# Designing a nanobody against a Pseudomonas DsbA-like domain

The target is a 2-hydroxychromene-2-carboxylate isomerase/DsbA-like thioredoxin domain from Pseudomonas.

Target sequence: MGNVIHLAYDFINPWCWIGELNLRQAMAAAHRPRPIVYVPSRCAFDLPASHIEQGEYARRRFGSLARSRLFEAQITRAGQALGLRFAFERIERLVDSDPAHSLMLERAARGGDCAALFARIFRAYFCEGRDIGDARVLAELGGDGKREQERLLDYLRGGEGLAALQRHKCDAADWSGGVLPAFRIGDTRVSGAQPGALLARVLRDATVADAQVAHALG

Starting nanobody, numbered sequentially along the chain: QWQLVESGGGLVQAGGSLRLSCTASGFSIDFFITGWYRQTAGNEREWVAAIRTSGSTNYADSVKGRFTISRDNAKNTVYLQMNSLKPEDTAVYYCAAIDGYPWLGPEQLNYWGQGTPVTVSS

Predicted complex (target, then binder):
Amino acid sequence: MGNVIHLAYDFINPWCWIGELNLRQAMAAAHRPRPIVYVPSRCAFDLPASHIEQGEYARRRFGSLARSRLFEAQITRAGQALGLRFAFERIERLVDSDPAHSLMLERAARGGDCAALFARIFRAYFCEGRDIGDARVLAELGGDGKREQERLLDYLRGGEGLAALQRHKCDAADWSGGVLPAFRIGDTRVSGAQPGALLARVLRDATVADAQVAHALG
Amino acid sequence: QWQLVESGGGLVQAGGSLRLSCTASGFSIDFFITGWYRQTAGNEREWVAAIRTSGSTNYADSVKGRFTISRDNAKNTVYLQMNSLKPEDTAVYYCAAIDGYPWLGPEQLNYWGQGTPVTVSS
């Protein structure tokens, strides 16, 4: 119980996937495996009910696509070291991640494999360009076989998932000054997709009293 | 040049009210989480309240029900209405803006104001 790591994340933020993998490598390198509790959070960006075309949003935010393409290249390079093949060209729209978060909470409530689902949802969006805001897509990702997929589809279309999400969703501003991913390792808070070496040090120091990692706001 | 400027701090008696303002220049706050943090001398900075691009708001438990964050996009300004002030609310209050674009580089750009001191006397 006190041995778990809490990870605040959002599925539309690819650094959350990179950060989670960095943490897993750090746990392996430090020989300190710990369960991860996935805490739903939301980036500053809130979507209306309809999808937002990604290029249009980037042009409005930055004045052109040049800066967004630079950021995508940075993410792609970071992912290559972890064996990830980001395919931003397949992603047309920024999506509402609340349904995907609801599925994660359903998996956690059953004691299922949250790490596998986490990775599968991120891969579906960032590598395959699938709409992870769509309940049928999510049911397909989460369910083995037609019966389980229909059960998950019913869950995602009901109100229970959203209610659970509101109870468990954290405010990234409180955890990390708005920077995701955010980790709580023992009494230490870590912000951003930090290098494995830093995470490994934090893991080794988790039982040492009074050590504090500065809260990174950027 | 991108800036956040806070105003509205000062000295107030316990039970009183203040309204803080934070005006952005050089960028539109509707692409950012904007919010308020506070810091007492020699201590860690504490999150107080945030307002998201959608207008959704969140508050720290210590201020919920007493403080209200709001935004005026036409004035590019975020407000913190602080009611029922207590001596423990004494701090320097900082406005912050966190970029809402989800596919940023690893050095996410955050903007901070200079801070506005608030003193609540008993």
């Amino acid at each position: 119980m006190g041995n778990v790591i809490h990870l605040a994340y959002d599925f539309i933020n690819p650094w959350c996937w990179i950060g989670e993998l960095n943490l897993r490598q750090a746990m392996a390198a430090a020989h300190r495996p710990r369960p991860i509790v996935y805490v739903p959070s939301r980036c500053a960006f809130d979507l209306p009910a309809s999808h937002i075309e990604q290029g249009e949003y980037a042009r409005r935010r930055f004045g052109s696509l040049a800066r967004s393409r630079l950021f995508e290249a940075q993410i792609t390079r970071a992912g290559q070291a972890l064996g990830l093949r980001f395919a931003f060209e397949r992603i047309e729209r920024l999506v509402d991640s609340d349904p995907a978060h609801s599925l994660m909470l359903e998996r956690a409530a059953r004691g299922g494999d949250c790490a596998a689902l986490f990775a599968r949802i991120f891969r579906a969006y960032f590598c395959e360009g699938r709409d992870i805001g769509d309940a049928r897509v999510l049911a397909e990702l989460g369910g083995d076989g037609k019966r389980e997929q229909e059960r998950l589809l019913d869950y995602l279309r009901g109100g229970e998932g959203l209610a659970a999400l509101q109870r468990h969703k954290c405010d990234a501003a409180d955890w990390s000054g708005g920077v995701l991913p955010a980790f709580r390792i023992g009494d230490t808070r870590v912000s951003g997709a930090q290098p494995g070496a830093l995470l490994a040090r934090v893991l080794r120091d988790a039982t040492v009293a009074d050590a504090q990692v500065a809260h990174a706001l950027g | 040049q991108w800036q956040l400027v806070e105003s509205g701090g000062g000295l107030v008696q316990a039970g009183g009210s203040l309204r803080l303002s934070c005006t952005a220049s050089g960028f539109s706050i509707d692409f950012f989480i904007t919010g308020w943090y506070r810091q007492t001398a020699g201590n860690e900075r504490e999150w107080v309240a945030a307002i998201r691009t959608s207008g959704s708001t969140n508050y720290a438990d210590s201020v919920k029900g007493r403080f209200t964050i709001s935004r005026d996009n036409a004035k590019n300004t975020v407000y913190l209405q602080m009611n029922s002030l207590k001596p423990e609310d004494t701090a320097v209050y900082y406005c912050a803006a966190i970029d809402g674009y989800p596919w940023l580089g690893p050095e996410q750009l955050n903007y901070w104001g200079q801070g506005t001191p608030v003193t609540v006397s008993s």

Every structure and binding outcome here comes from prediction rather than measurement.

Step 1. Q: How is the R52S/L104A variant predicted to fare against the starting design? A: It fares worse. In the binder's CDR2, R52 forms a salt bridge with target D171 and a hydrogen bond to the backbone of target C43, while L104 in CDR3 rests against target F71. Both replacements probably fall short of these partners, though the variant has no reliable pose to show it. The start remains the working design.

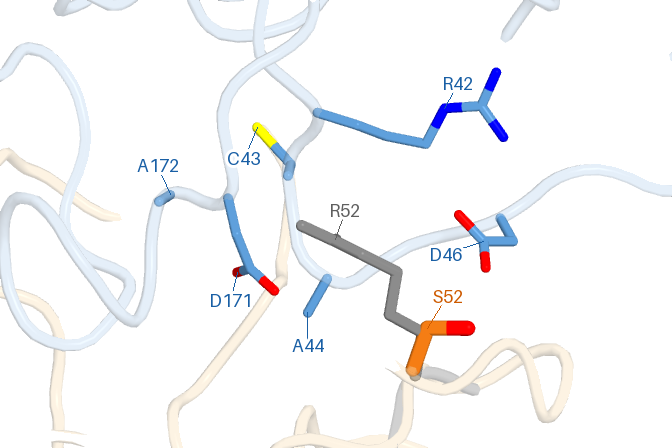
R52S laid onto the earlier pose, with the old side chain gray, the new one orange and target residues, including C43, D46 and D171, blue. These views use one predicted model apiece and draw its polar contacts as dashes; the text counts only contacts that most of the models share.

Step 2. Q: Suppose someone swaps in L104T/E107Y. Would that be a predicted upgrade for binding? A: No, a downgrade. Threonine offers less hydrophobic surface to target F71, and tyrosine puts a large ring where E107 has no consistent target contact. The model cannot place this variant with confidence, and either substitution could be responsible.

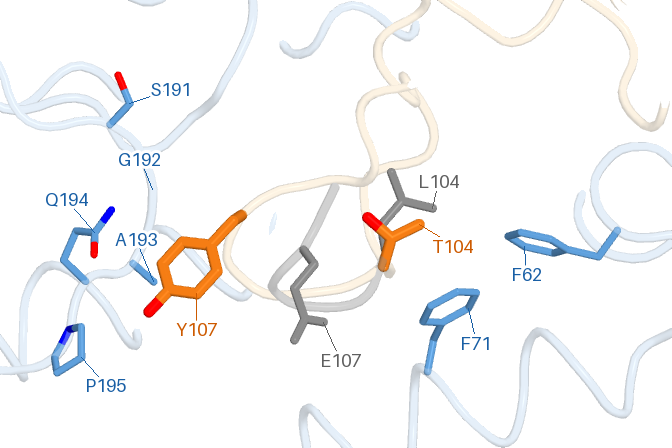
L104T/E107Y near target F62, F71 and S191 through P195.

Step 3. Q: Is Y101G/W103Y expected to increase affinity for the target? A: No, a large decrease is expected. Binder Y101 hydrogen-bonds to target Q54 and lies against the target's helical residues Y57, A58, F62 and S68. Binder W103 sits in a largely hydrophobic pocket that includes target P14, F88, I91, L94 and F126, and bonds to the backbone of target I12. Removing one ring and shrinking the other probably loosens two CDR3 anchors at once.

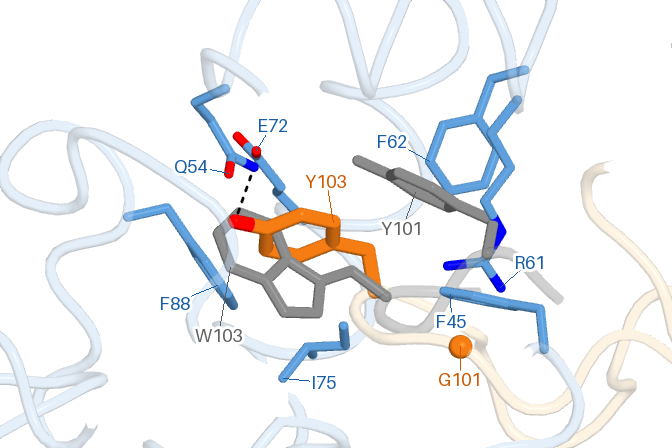
Y101G/W103Y among target Q54, F62, E72 and F88.

Step 4. Q: How does G100A/Q108L compare with the working design in the prediction? A: It fares far worse. Binder G100 grazes target A44 and F45, and Q108 leans on target V179. Alanine may crowd the loop or restrict a bend that glycine allows, while leucine gives up glutamine's polar tip. The two effects cannot be separated here.

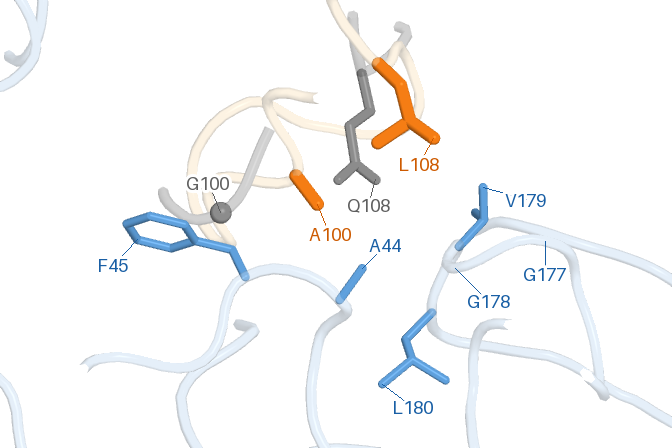
G100A/Q108L beside target A44, F45, V179 and L180.

Step 5. Q: Would swapping in S56H/W103H be an upgrade for modelled binding? A: No, a large downgrade. Binder S56 only brushes target D46, so suspicion falls on the loss of W103: histidine is smaller and more polar, and would fill less of the pocket. That fits step 3, although neither step changes the tryptophan alone.

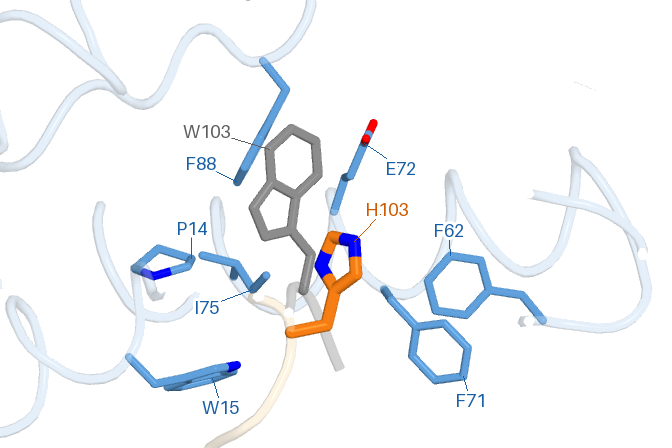
W103H with target P14, W15, E72 and F88.

Step 6. Q: Is A50L expected to raise affinity? A: No, a large drop is expected. Binder A50, in CDR2, makes only glancing contact with target A173, which the binder's framework residues Y37 and W47 also touch. No dependable pose emerges, but leucine may be too bulky for this closely fitted patch. A light contact need not mean spare room.

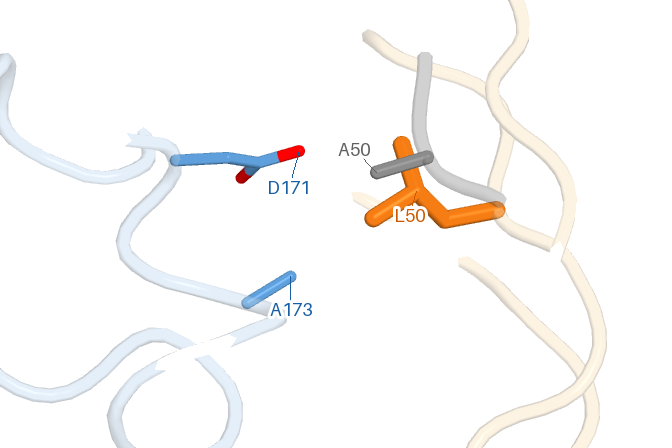
A50L next to target D171 and A173.

Step 7. Q: How is I33L/S56D predicted to fare? A: It fares better. In CDR1, leucine touches target A44 just as isoleucine does, with different branching. The new D56 sits near the like charge of target D46, and binder R52 loses its salt bridge to target D171. Both would usually be drawbacks, so the contacts do not explain the gain. The pair enters the working design.

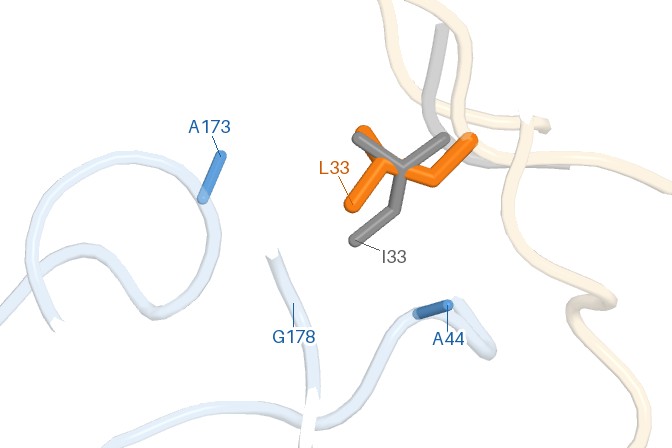
I33L with target A44, A173 and G178.

Step 8. Q: Suppose R52M goes in. Would predicted binding get an upgrade? A: No, a large downgrade. In the working design, R52 now forms a salt bridge with target D46 and hydrogen-bonds to the target backbone at C43 and F45. Methionine is long and flexible but has no charge or side-chain hydrogen-bond donor, which suggests that this target loop needs arginine's polar head.

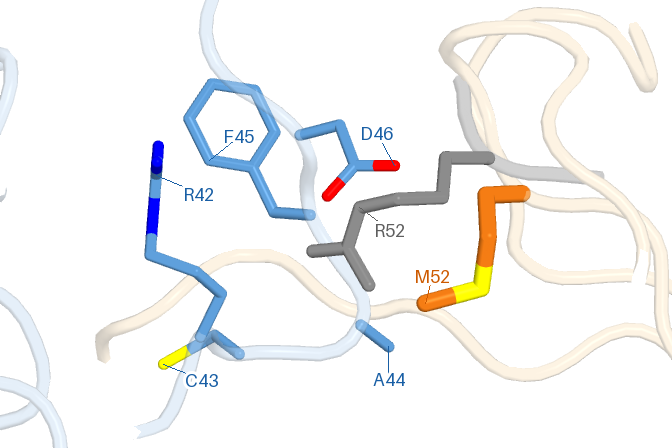
R52M beside target R42 through D46.

Step 9. Q: Should we expect higher affinity from Y101W/Q108N? A: No, the expected affinity is much lower. Tryptophan is bulkier than Y101 and lacks its hydroxyl. Binder Q108 now bonds to the backbone of target L180 as well as touching V179, and asparagine, one carbon shorter, may not reach. With the pose uncertain, either change could contribute.

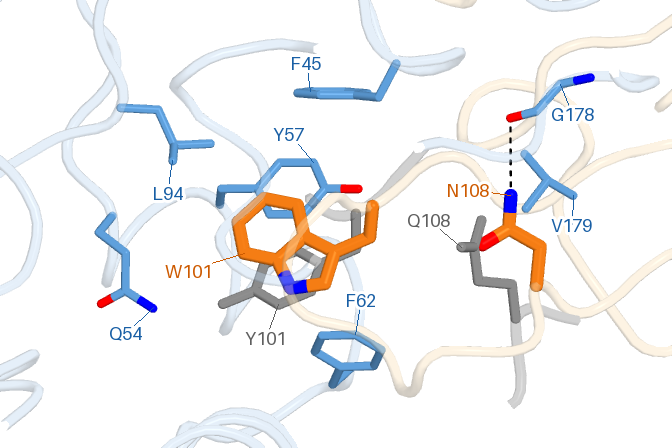
Y101W/Q108N with target Q54, Y57, F62 and V179.

Step 10. Q: How does Y101W alone fare in the model? A: Far worse than the working design. The larger ring keeps tyrosine's packing partners and adds target F71, but loses the hydrogen bond to target Q54. Binder W103 trades target Y125 for I75, and Q108 lets go of target V179 and L180. This substitution is harmful by itself, probably because tyrosine's size and hydroxyl help seat the whole loop.

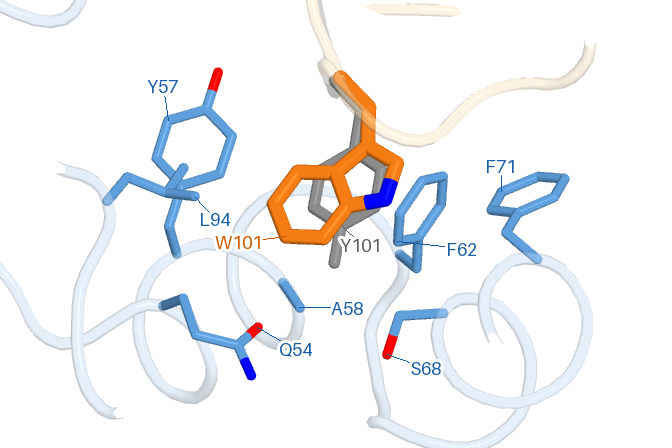
Y101W among target Q54, Y57, F62 and F71.

Step 11. Q: Would L104F be an upgrade for computed binding? A: No, a large downgrade. Like leucine, phenylalanine lies against target F71, and its backbone still bonds to target W15. The losses appear elsewhere: binder W47 parts from target D171, Y101 from target A58, and Q108 from the backbone of target L180. The rigid ring may nudge the binder out of its best fit.

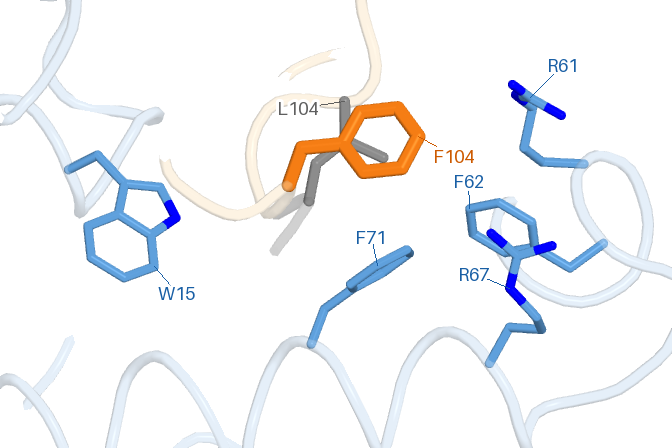
L104F near target W15, F62 and F71.

Step 12. Q: Is D56L/I98M expected to strengthen binding? A: No, weaker binding is expected. L56 removes the like-charge pairing with target D46 but makes little contact of its own. At binder position 98, methionine keeps target A44 and G178 and exchanges G177 for V179, while binder Q108 loses target V179 and L180. The longer side chain may displace Q108, though its effect is not isolated.

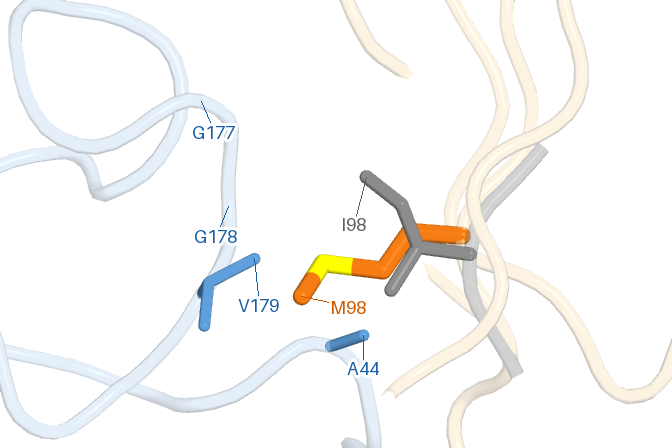
I98M with target A44 and G177 through V179.

Step 13. Q: How is S54G/L104T predicted to do against the working design? A: It does better. Binder S54 touches and hydrogen-bonds to target D46, and glycine keeps a bond there through its backbone. T104 retains the backbone bond to target W15 while giving up leucine's contact with target F71. No new contact explains the gain, but the result suggests that the setback in step 2 owes more to E107Y or the surrounding sequence than to threonine itself. Both substitutions are carried forward.

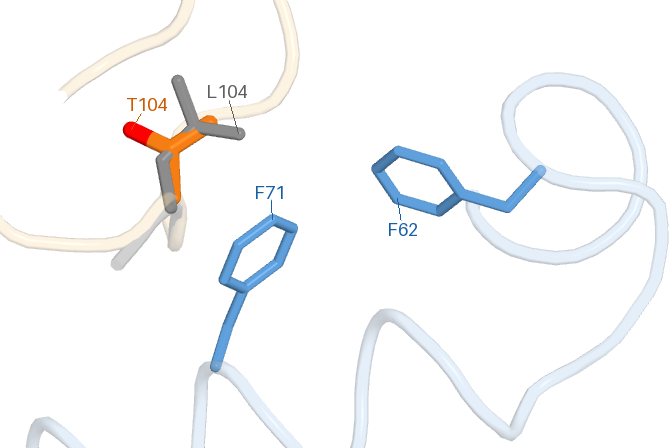
L104T beside target F62 and F71.

Step 14. Q: Suppose someone introduces G100F. Is that a predicted upgrade? A: No, a large downgrade. Binder G100 now makes a backbone-to-backbone hydrogen bond with target F45, which requires the chains to lie close together. The variant cannot be placed reliably, and a phenyl ring plausibly blocks that approach. Step 4, where even alanine is part of a losing pair, is consistent with this.

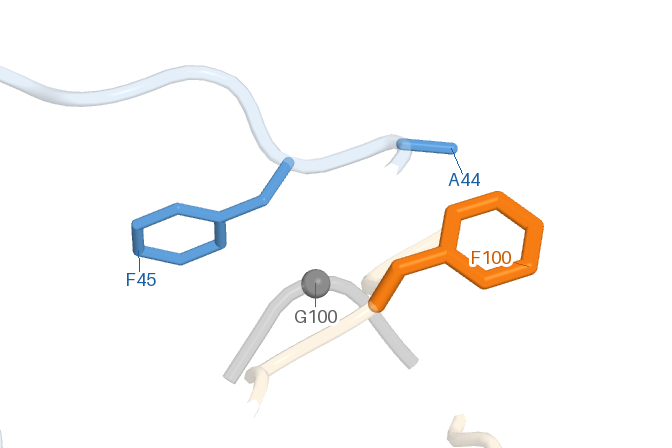
G100F next to target A44 and F45.

Step 15. Q: Is I98V expected to increase affinity? A: Yes, an increase is expected. Valine is one carbon smaller and keeps the contact with target G178. Binder P106 gains a backbone-to-backbone hydrogen bond with target A193 and N110 meets target V179, although F31 loses target Y57. Less bulk may let CDR3 settle closer to these target loops. I98V joins the working design.

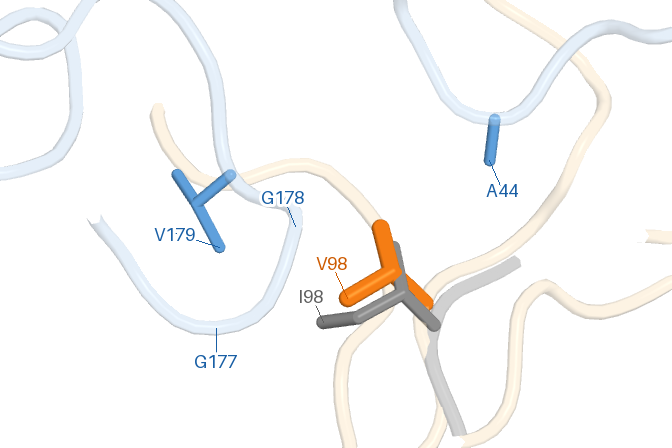
I98V with target A44, G177, G178 and V179.

The best design overall carries I33L/S54G/S56D/I98V/L104T and is predicted to bind far better than the start. Its interface is modelled with confidence, and T104 touches target F71 in this model.

Final sequence: QWQLVESGGGLVQAGGSLRLSCTASGFSIDFFLTGWYRQTAGNEREWVAAIRTGGDTNYADSVKGRFTISRDNAKNTVYLQMNSLKPEDTAVYYCAAVDGYPWTGPEQLNYWGQGTPVTVSS

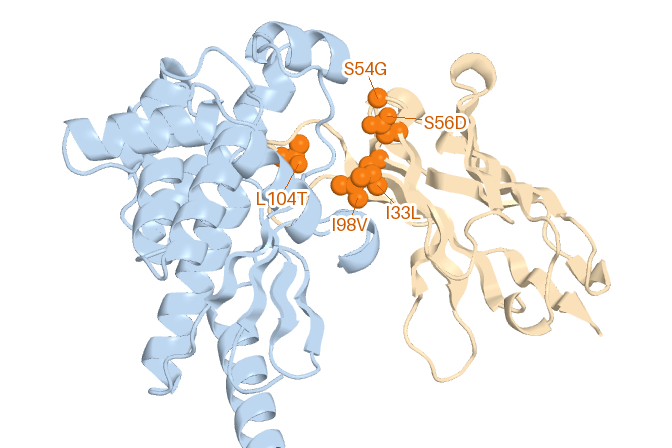
The final complex, with the target pale blue, the binder pale orange and side chains that differ from the start as orange spheres.

The predictions favor a binder anchored by two CDR3 aromatics: tyrosine at 101, bonding to target Q54, and tryptophan at 103, filling the pocket around target F88 and L94. Against the target's R42 to D46 loop, they favor arginine at binder position 52 for charge and hydrogen bonds, and glycine at 100 for close backbone contact. Binder D99 pairs with target R61, and Y37 and W47 cover target A173, though these positions go untested.

Around that core, the predictions favor compact binder side chains: alanine at 50, valine at 98, and glycine at 54 together with threonine at 104. Leucine at 33 and aspartate at 56 are likewise supported only as a pair. They disfavor added bulk at 50, 100, 101 and 104, and the loss of R52. Every losing variant with a usable pose also breaks the bond from binder Q108 to target L180, so that contact appears worth preserving.